# A nanobody against a Rhodobacterales serine protease

The target was a serine protease from Rhodobacterales, possibly represented here by a single domain.

Target sequence: MRPFFLSILMLAGMPALADPMGLERVNALRDVQGLKPLVYDGRLAQAAQTHASDMAEHDYFSHKGRDGTDVGRRAAMAGYQWCFVAENIAKGQQSLDEVMTGWTDSPGHYRNMVDSRAEEMGLVQADSEVWVMVLGAPC

Starting nanobody: EVQLVESGGGLVQPGGSLRLSCAASGGTFSSNYMGWFRQAPGKEREFVAAIHRKFGVTAYADSVKGRFTISADNSKNTAYLQMNSLKPEDTAVYYCAKRVSLYSYDWGQGTLVTVSS

In silico complex, binder last:
Amino acid sequence: MRPFFLSILMLAGMPALADPMGLERVNALRDVQGLKPLVYDGRLAQAAQTHASDMAEHDYFSHKGRDGTDVGRRAAMAGYQWCFVAENIAKGQQSLDEVMTGWTDSPGHYRNMVDSRAEEMGLVQADSEVWVMVLGAPC
Amino acid sequence: EVQLVESGGGLVQPGGSLRLSCAASGGTFSSNYMGWFRQAPGKEREFVAAIHRKFGVTAYADSVKGRFTISADNSKNTAYLQMNSLKPEDTAVYYCAKRVSLYSYDWGQGTLVTVSS
């Protein structure tokens, strides 16, 4: 009898936390603007996760972390050596559609998503209502 | 491979309206870029409007914003350009475009729009 390897390793490799729908939504904005599509980056996602979790756990809302870090330092701490970095944060939206609509309608957030310097992004949701997007380009 | 066919061009008075259509054949992915460009005599081809068909995200040139509306019917692989409040400056050949890569497009044959009193 041949051992049947359960595909458990393949299930554990699922990048469900990478948020591929959010990447696709930002890339739709960039496509109609004639910009290069972004690529999802796990280090930018880690920087986003760290900040989203901190804000959710300690009930604050700021680009500045409780440890004094900004997005650039958080990205560097996640191993991302950046020449460009930007951050969008949101709180209270329950769905990707809601947060994307809000950021698209906000000129500063919109500019970050369609900045021609950006090459990569990460996007996370913490505690169902805190969202952090980090956009970047390496050196 | 993908054939783009524009229609709906014609002669219209200033302040009038036209609706252009662009039907795509051979395209199977509804989330693809479809856009409109135009070229007036003696000028370079310029961007007018674009839609991302999967998410309905749009962009417009400043010169047409508020007057033109791009939309899509994904069941027909067709994009539309509703042109309102037309001006003589809108006179051009209008080209439908599908993005092939970041820097290249497939073009339709064009449809002439003339805005004249």
């Amino acid at each position: 009898m041949r051992p049947f390897f359960l595909s458990i390793l393949m299930l554990a490799g699922m990048p469900a936390l990478a948020d591929p729908m959010g990447l696709e939504r930002v890339n739709a904005l960039r496509d109609v603007q004639g910009l290069k599509p972004l690529v999802y980056d796990g280090r930018l996602a880690q920087a986003a996760q760290t900040h989203a979790s901190d804000m959710a756990e300690h009930d604050y809302f700021s680009h500045k972390g409780r440890d004094g870090t900004d997005v650039g330092r958080r990205a560097a701490m996640a191993g991302y050596q950046w020449c460009f970095v930007a951050e969008n944060i949101a709180k209270g939206q329950q769905s990707l559609d809601e947060v994307m609509t809000g950021w698209t309608d906000s000129p500063g957030h919109y500019r970050n998503m369609v900045d021609s310097r950006a090459e990569e992004m990460g996007l996370v949701q913490a505690d169902s209502e805190v969202w952090v997007m980090v956009l970047g380009a390496p050196c | 491979e993908v054939q783009l066919v524009e229609s709906g061009g014609g002669l219209v008075q200033p302040g009038g309206s036209l609706r252009l259509s662009c039907a795509a054949s051979g395209g199977t992915f509804s989330s693809n870029y479809m856009g409109w460009f135009r070229q007036a005599p003696g000028k370079e081809r310029e961007f007018v409007a674009a839609i991302h068909r999967k998410f309905g995200v749009t962009a417009y040139a400043d010169s047409v914003k508020g007057r033109f509306t791009i939309s899509a019917d994904n069941s027909k692989n067709t994009a539309y350009l509703q042109m309102n409040s037309l001006k003589p400056e809108d006179t051009a050949v209008y080209y439908c475009a599908k993005r092939v890569s970041l820097y290249s497009y497939d073009w339709g044959q064009g449809t002439l729009v003339t805005v004249s009193s």

The site comprised helical target residues M21, E24, R25, A28, L29, D31, V32 and Q33, followed by loop residues G34, L35 and K36. Nanobody numbering is sequential along the chain. All structures and binding effects described here were inferred by computation, not measured. Each variant was made from, and compared with, the best design so far, termed the incumbent.

## CDR2 and CDR3 along the helix and loop

A50K+F55L+T58V was likely a large setback. In the starting binder, A50 had rested against target V32, T58 had grazed it, and F55 had covered target M21, E24, R25 and A28. The variant could not be placed reliably on the target, and no single substitution could be blamed.

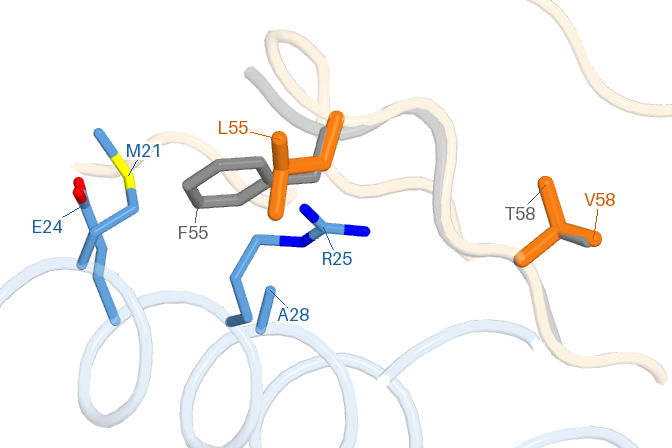
F55L+T58V overlaid on the earlier pose near target M21, E24, R25 and A28, with old side chains gray, new ones orange and target residues blue. Throughout, dashed lines are the polar contacts of just the one model drawn; the text counts only contacts that most of the models share.

For F55Q, predicted affinity fell far below the incumbent's. No dependable binding arrangement remained, suggesting that a flexible, polar amide could not replace the ring that had spanned four residues of the target helix.

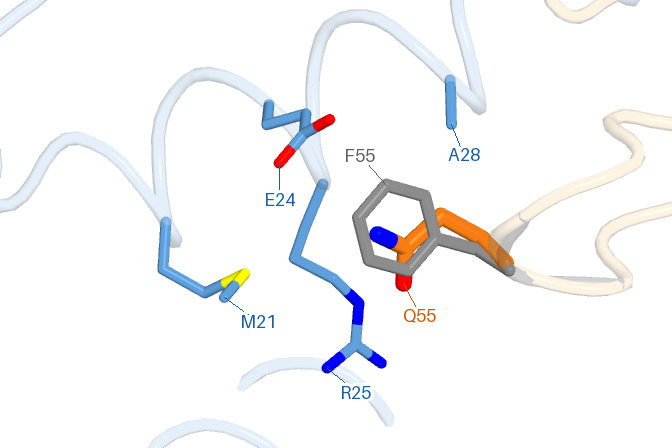
F55Q overlaid on the earlier pose, with target M21, E24, R25 and A28.

Bearing K54Y+A59S+L102Y, the binder was predicted to bind much less strongly. K54 had formed a salt bridge with target E24, A59 had touched target V32, and L102 had lain against target L35 and K36. Losing the positive charge may have mattered, but the variant's placement was too uncertain to show this.

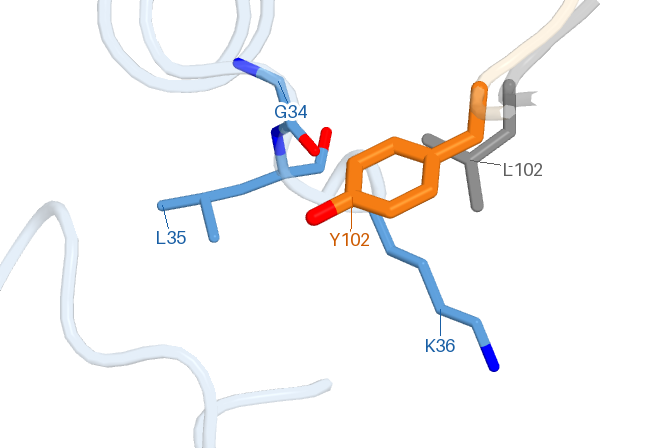
L102Y overlaid on the earlier pose, with target G34, L35 and K36.

## CDR1 and CDR2 on the helix face

Y33K was likely a severe setback. The CDR1 tyrosine had lain over target D31 and V32, whereas the lysine variant yielded no credible complex. A possible attraction to the aspartate apparently could not make up for the ring's packing.

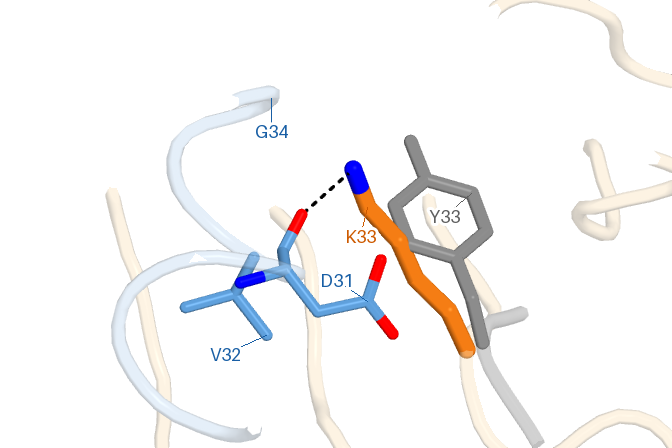
Y33K beside target D31, V32 and G34.

With F55L alone, computed affinity was greatly diminished, and the binder had no well-defined position. Leucine preserved hydrophobicity, so the target surface from M21 to A28 probably also required the breadth or flatness of an aromatic ring.

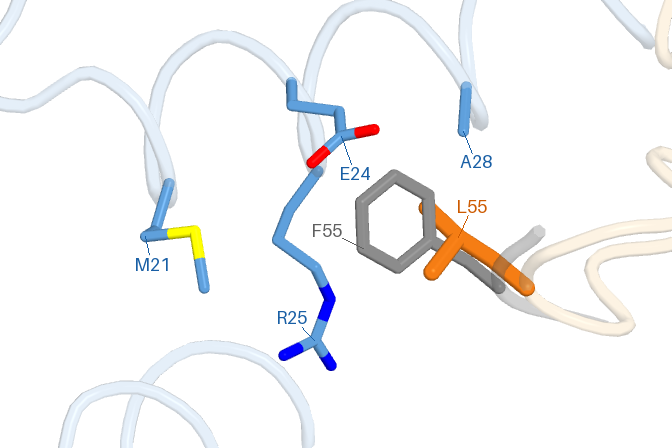
F55L with target M21, E24, R25 and A28.

Carrying Y33I, the binder was expected to bind far more weakly. No trustworthy interface emerged, perhaps because the shorter, branched isoleucine could not cover target D31 and V32 as tyrosine had.

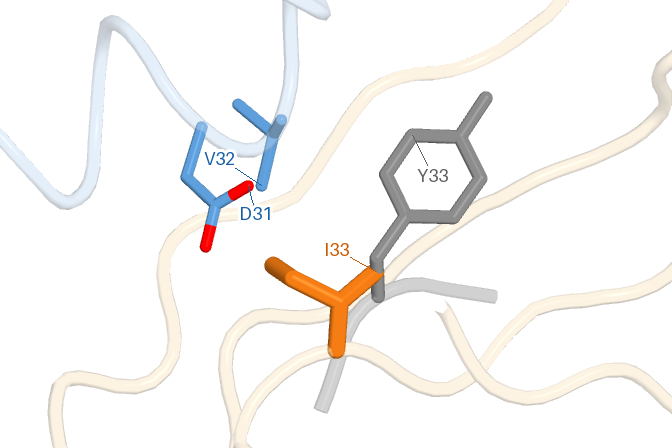
Y33I beside target D31 and V32.

Y33F was likely neutral, and the incumbent kept Y33. Phenylalanine made the same packing contacts with target D31 and V32, implying that the ring mattered here and the hydroxyl added little.

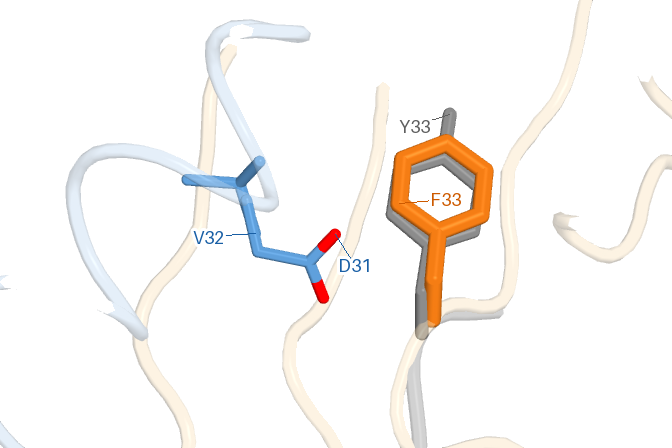
Y33F with target D31 and V32.

With H52N+G56S+Y105F, predicted affinity stayed near that of the incumbent, which remained in place. H52 had leaned on target A28 and D31; N52 kept the first contact and hydrogen-bonded to the aspartate, plausibly an even exchange. Binder positions 56 and 105 had no persistent target contact before or after.

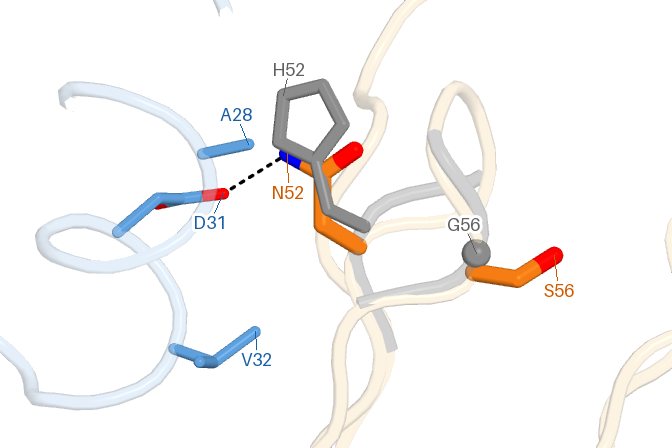
H52N+G56S with target A28, D31 and V32.

Bearing K54Y+F55Y+T58S, the binder was modelled as binding much less strongly. The substitutions removed the charge paired with target E24, added a hydroxyl to the neighbouring ring, and trimmed a side chain that had only brushed target V32. Their separate effects were unresolved, and the variant had no reliable binding mode.

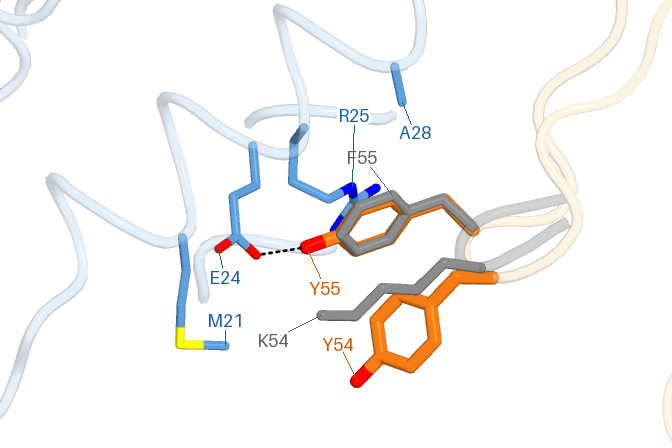
K54Y+F55Y with target M21, E24, R25 and A28.

F55Y alone was likely an improvement, and this variant became the incumbent. Y55 still lay against target E24, R25 and A28, though no longer M21 in this model, and gained a hydrogen bond to E24. Tyrosine probably suited the site by combining a ring with a donor for the carboxylate. The preceding loss therefore appeared to involve K54Y, T58S or their combination with Y55.

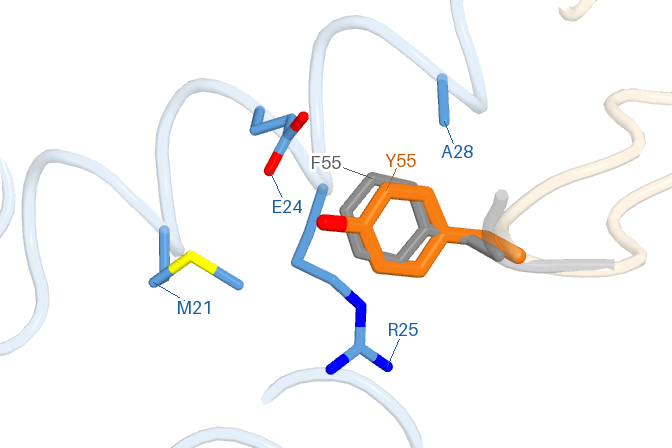
F55Y beside target M21, E24, R25 and A28.

## The CDR3 periphery

With Y103D, predicted affinity improved over the incumbent, and the substitution was carried forward alongside F55Y. Neither tyrosine nor aspartate at this position touched the target consistently, so the contacts did not explain the gain.

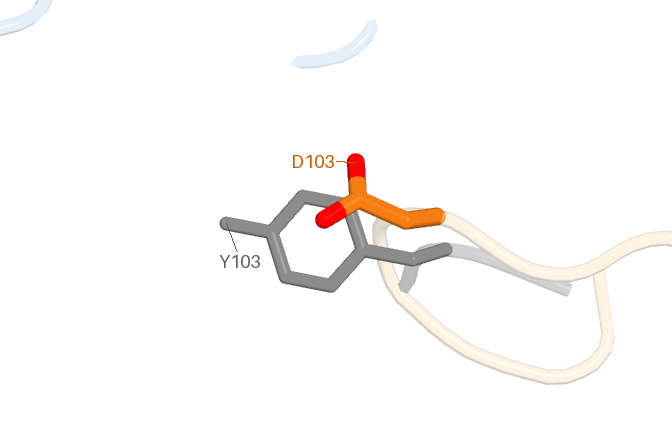
Y103D, with no target residue near enough to be drawn.

## Around target A28, D31 and V32

Bearing Y33R+H52M+V57L, the binder was predicted to bind far less strongly. Y33 had contacted target D31 and V32, H52 target A28, and V57 target A28, L29 and V32. No convincing complex was obtained. Removal of the ring at binder position 33 was a plausible cause, given the earlier variants, but was not isolated.

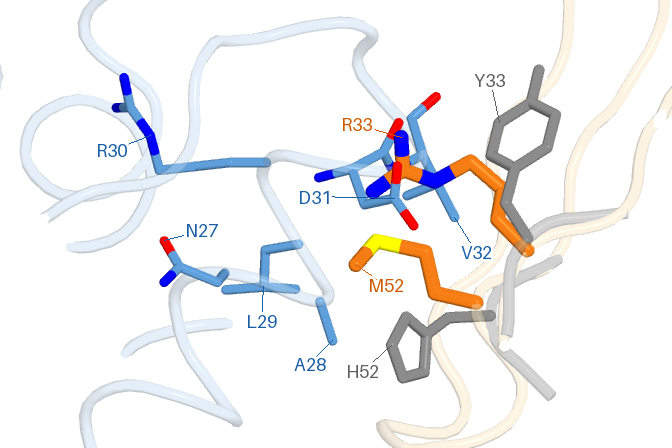
Y33R+H52M overlaid on the earlier pose, with target N27 through V32.

Y33W was likely a major setback. Tyrosine's packing on target D31 and V32 gave way to an uncertain placement of the binder. Aromatic character alone thus seemed insufficient, and the larger indole may have fitted less well than a single six-membered ring.

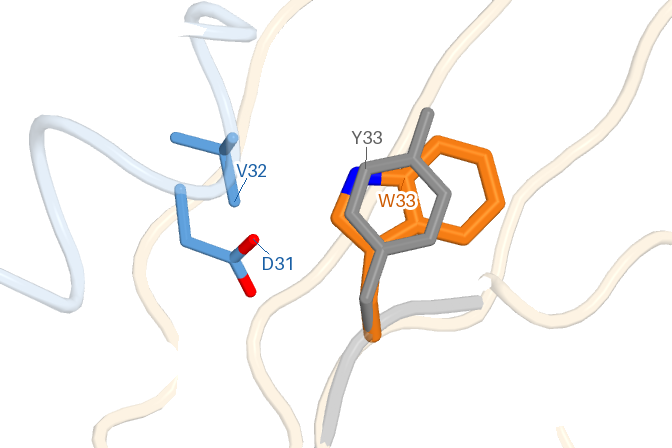
Y33W beside target D31 and V32.

For H52N alone, computed affinity dropped sharply. Histidine had rested on target A28, and with asparagine the binder could not be positioned with confidence. The same substitution had been tolerated alongside G56S+Y105F, before F55Y and Y103D were adopted, so its effect appeared to depend on the surrounding sequence in a way the contacts did not reveal.

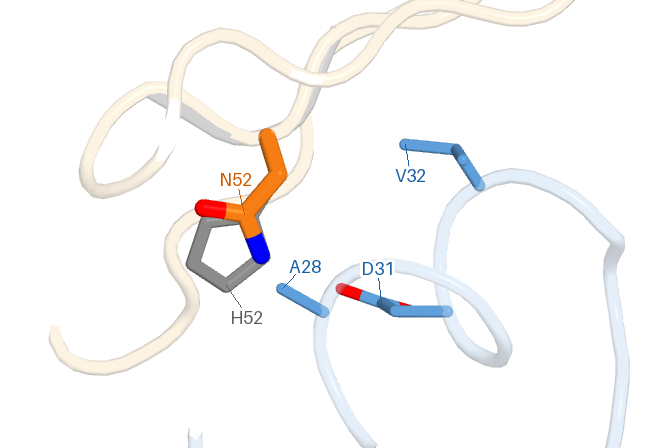
H52N overlaid on the earlier pose, with target A28, D31 and V32.

Carrying R99L, the binder was expected to bind much more weakly. R99 in CDR3 had held target D31 through both a salt bridge and a hydrogen bond to its backbone. A leucine side chain could supply neither, which probably explained the absence of a well-defined complex.

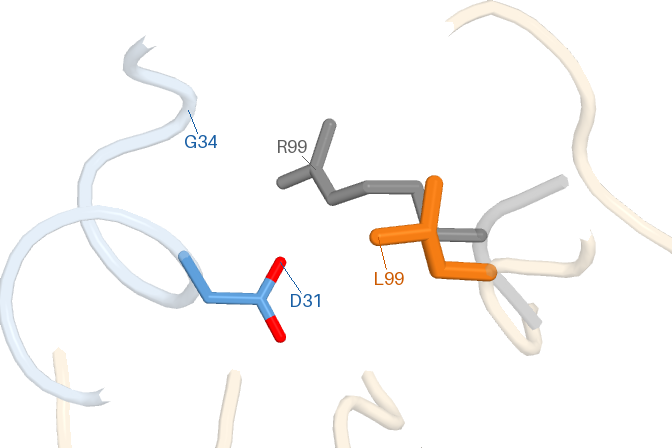
R99L overlaid on the earlier pose, with target D31 and G34.

A59S likely made little difference and was not adopted. Serine kept alanine's contact with target V32 and added hydrogen bonds to that residue's backbone and to target Q33. These bonds may only have repaid the cost of withdrawing polar groups from water.

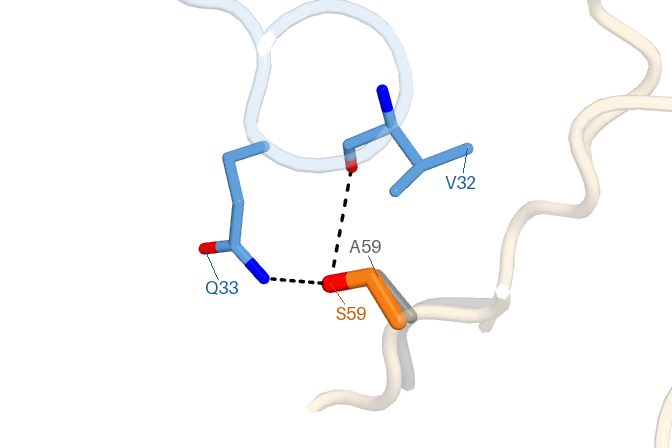
A59S with target V32 and Q33.

With F29S+M34R+V57A, predicted affinity improved, and all three substitutions entered the incumbent. Binder positions 29 and 34 made no sustained target contact in either form. A57 touched target A28, L29 and V32 as valine had, while binder K54 lost its packing against target E24. The smaller residue at position 57 may have eased the fit, but the contacts did not account for the gain, and no substitution could be credited individually.

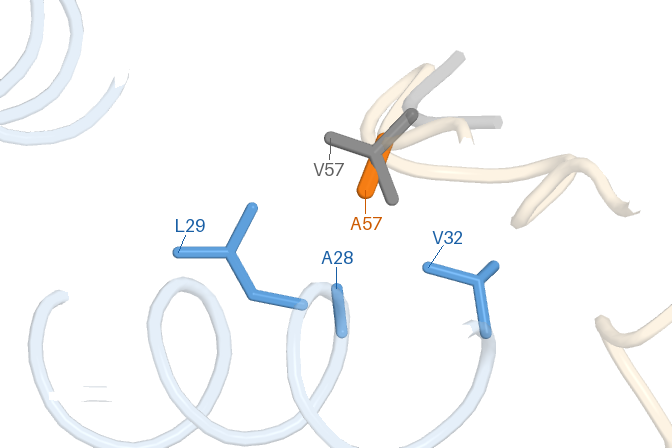
V57A with target A28, L29 and V32.

Bearing Y33W in this new background, the binder was again predicted to bind much less strongly. This time a pose was resolved, in which W33 retained the packing on target D31 and V32 and added a hydrogen bond to the D31 backbone. Those contacts did not explain the loss, although a cost of accommodating the larger ring would fit both tryptophan variants.

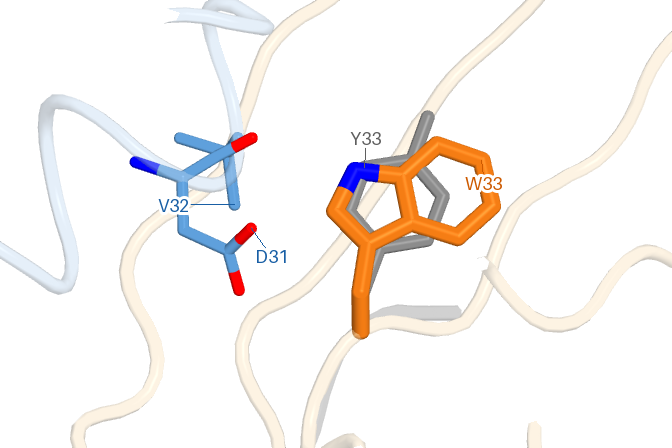
Y33W with target D31 and V32.

## The interface as a whole

The best design carried F29S+M34R+F55Y+V57A+Y103D. It was predicted to bind far better than the starting nanobody, and its interface was modelled with confidence.

Final sequence: EVQLVESGGGLVQPGGSLRLSCAASGGTSSSNYRGWFRQAPGKEREFVAAIHRKYGATAYADSVKGRFTISADNSKNTAYLQMNSLKPEDTAVYYCAKRVSLDSYDWGQGTLVTVSS

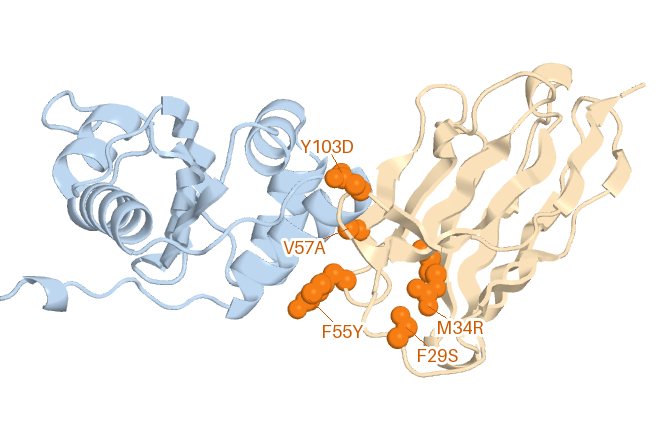
The final complex, with the target pale blue, the binder pale orange and side chains differing from the start as orange spheres.

The predictions favored two aromatic side chains on the target helix. At binder position 55, tyrosine did best, covering target M21, E24, R25 and A28 in the final model and hydrogen-bonding to E24. At binder position 33, tyrosine or phenylalanine suited target D31 and V32. Positive side chains met the target's acids, with R99 on D31 and K54 on E24, although only the arginine was tested alone.

Small binder residues, A50, A57 and A59, surrounded target V32, and serine was tolerated at position 59. Binder H52 lay against target A28 and D31, and L102 against target L35 and K36. Away from the contacts, the predictions favored D103 and, as part of a group with A57, S29 and R34.

The binder substitutions to avoid, by these predictions, were leucine or glutamine at 55, lysine, isoleucine or tryptophan at 33, leucine at 99 and, in the later background, asparagine at 52. Extra hydrogen bonds were no guarantee of better predicted binding; the one that accompanied a gain came with the ring's shape preserved.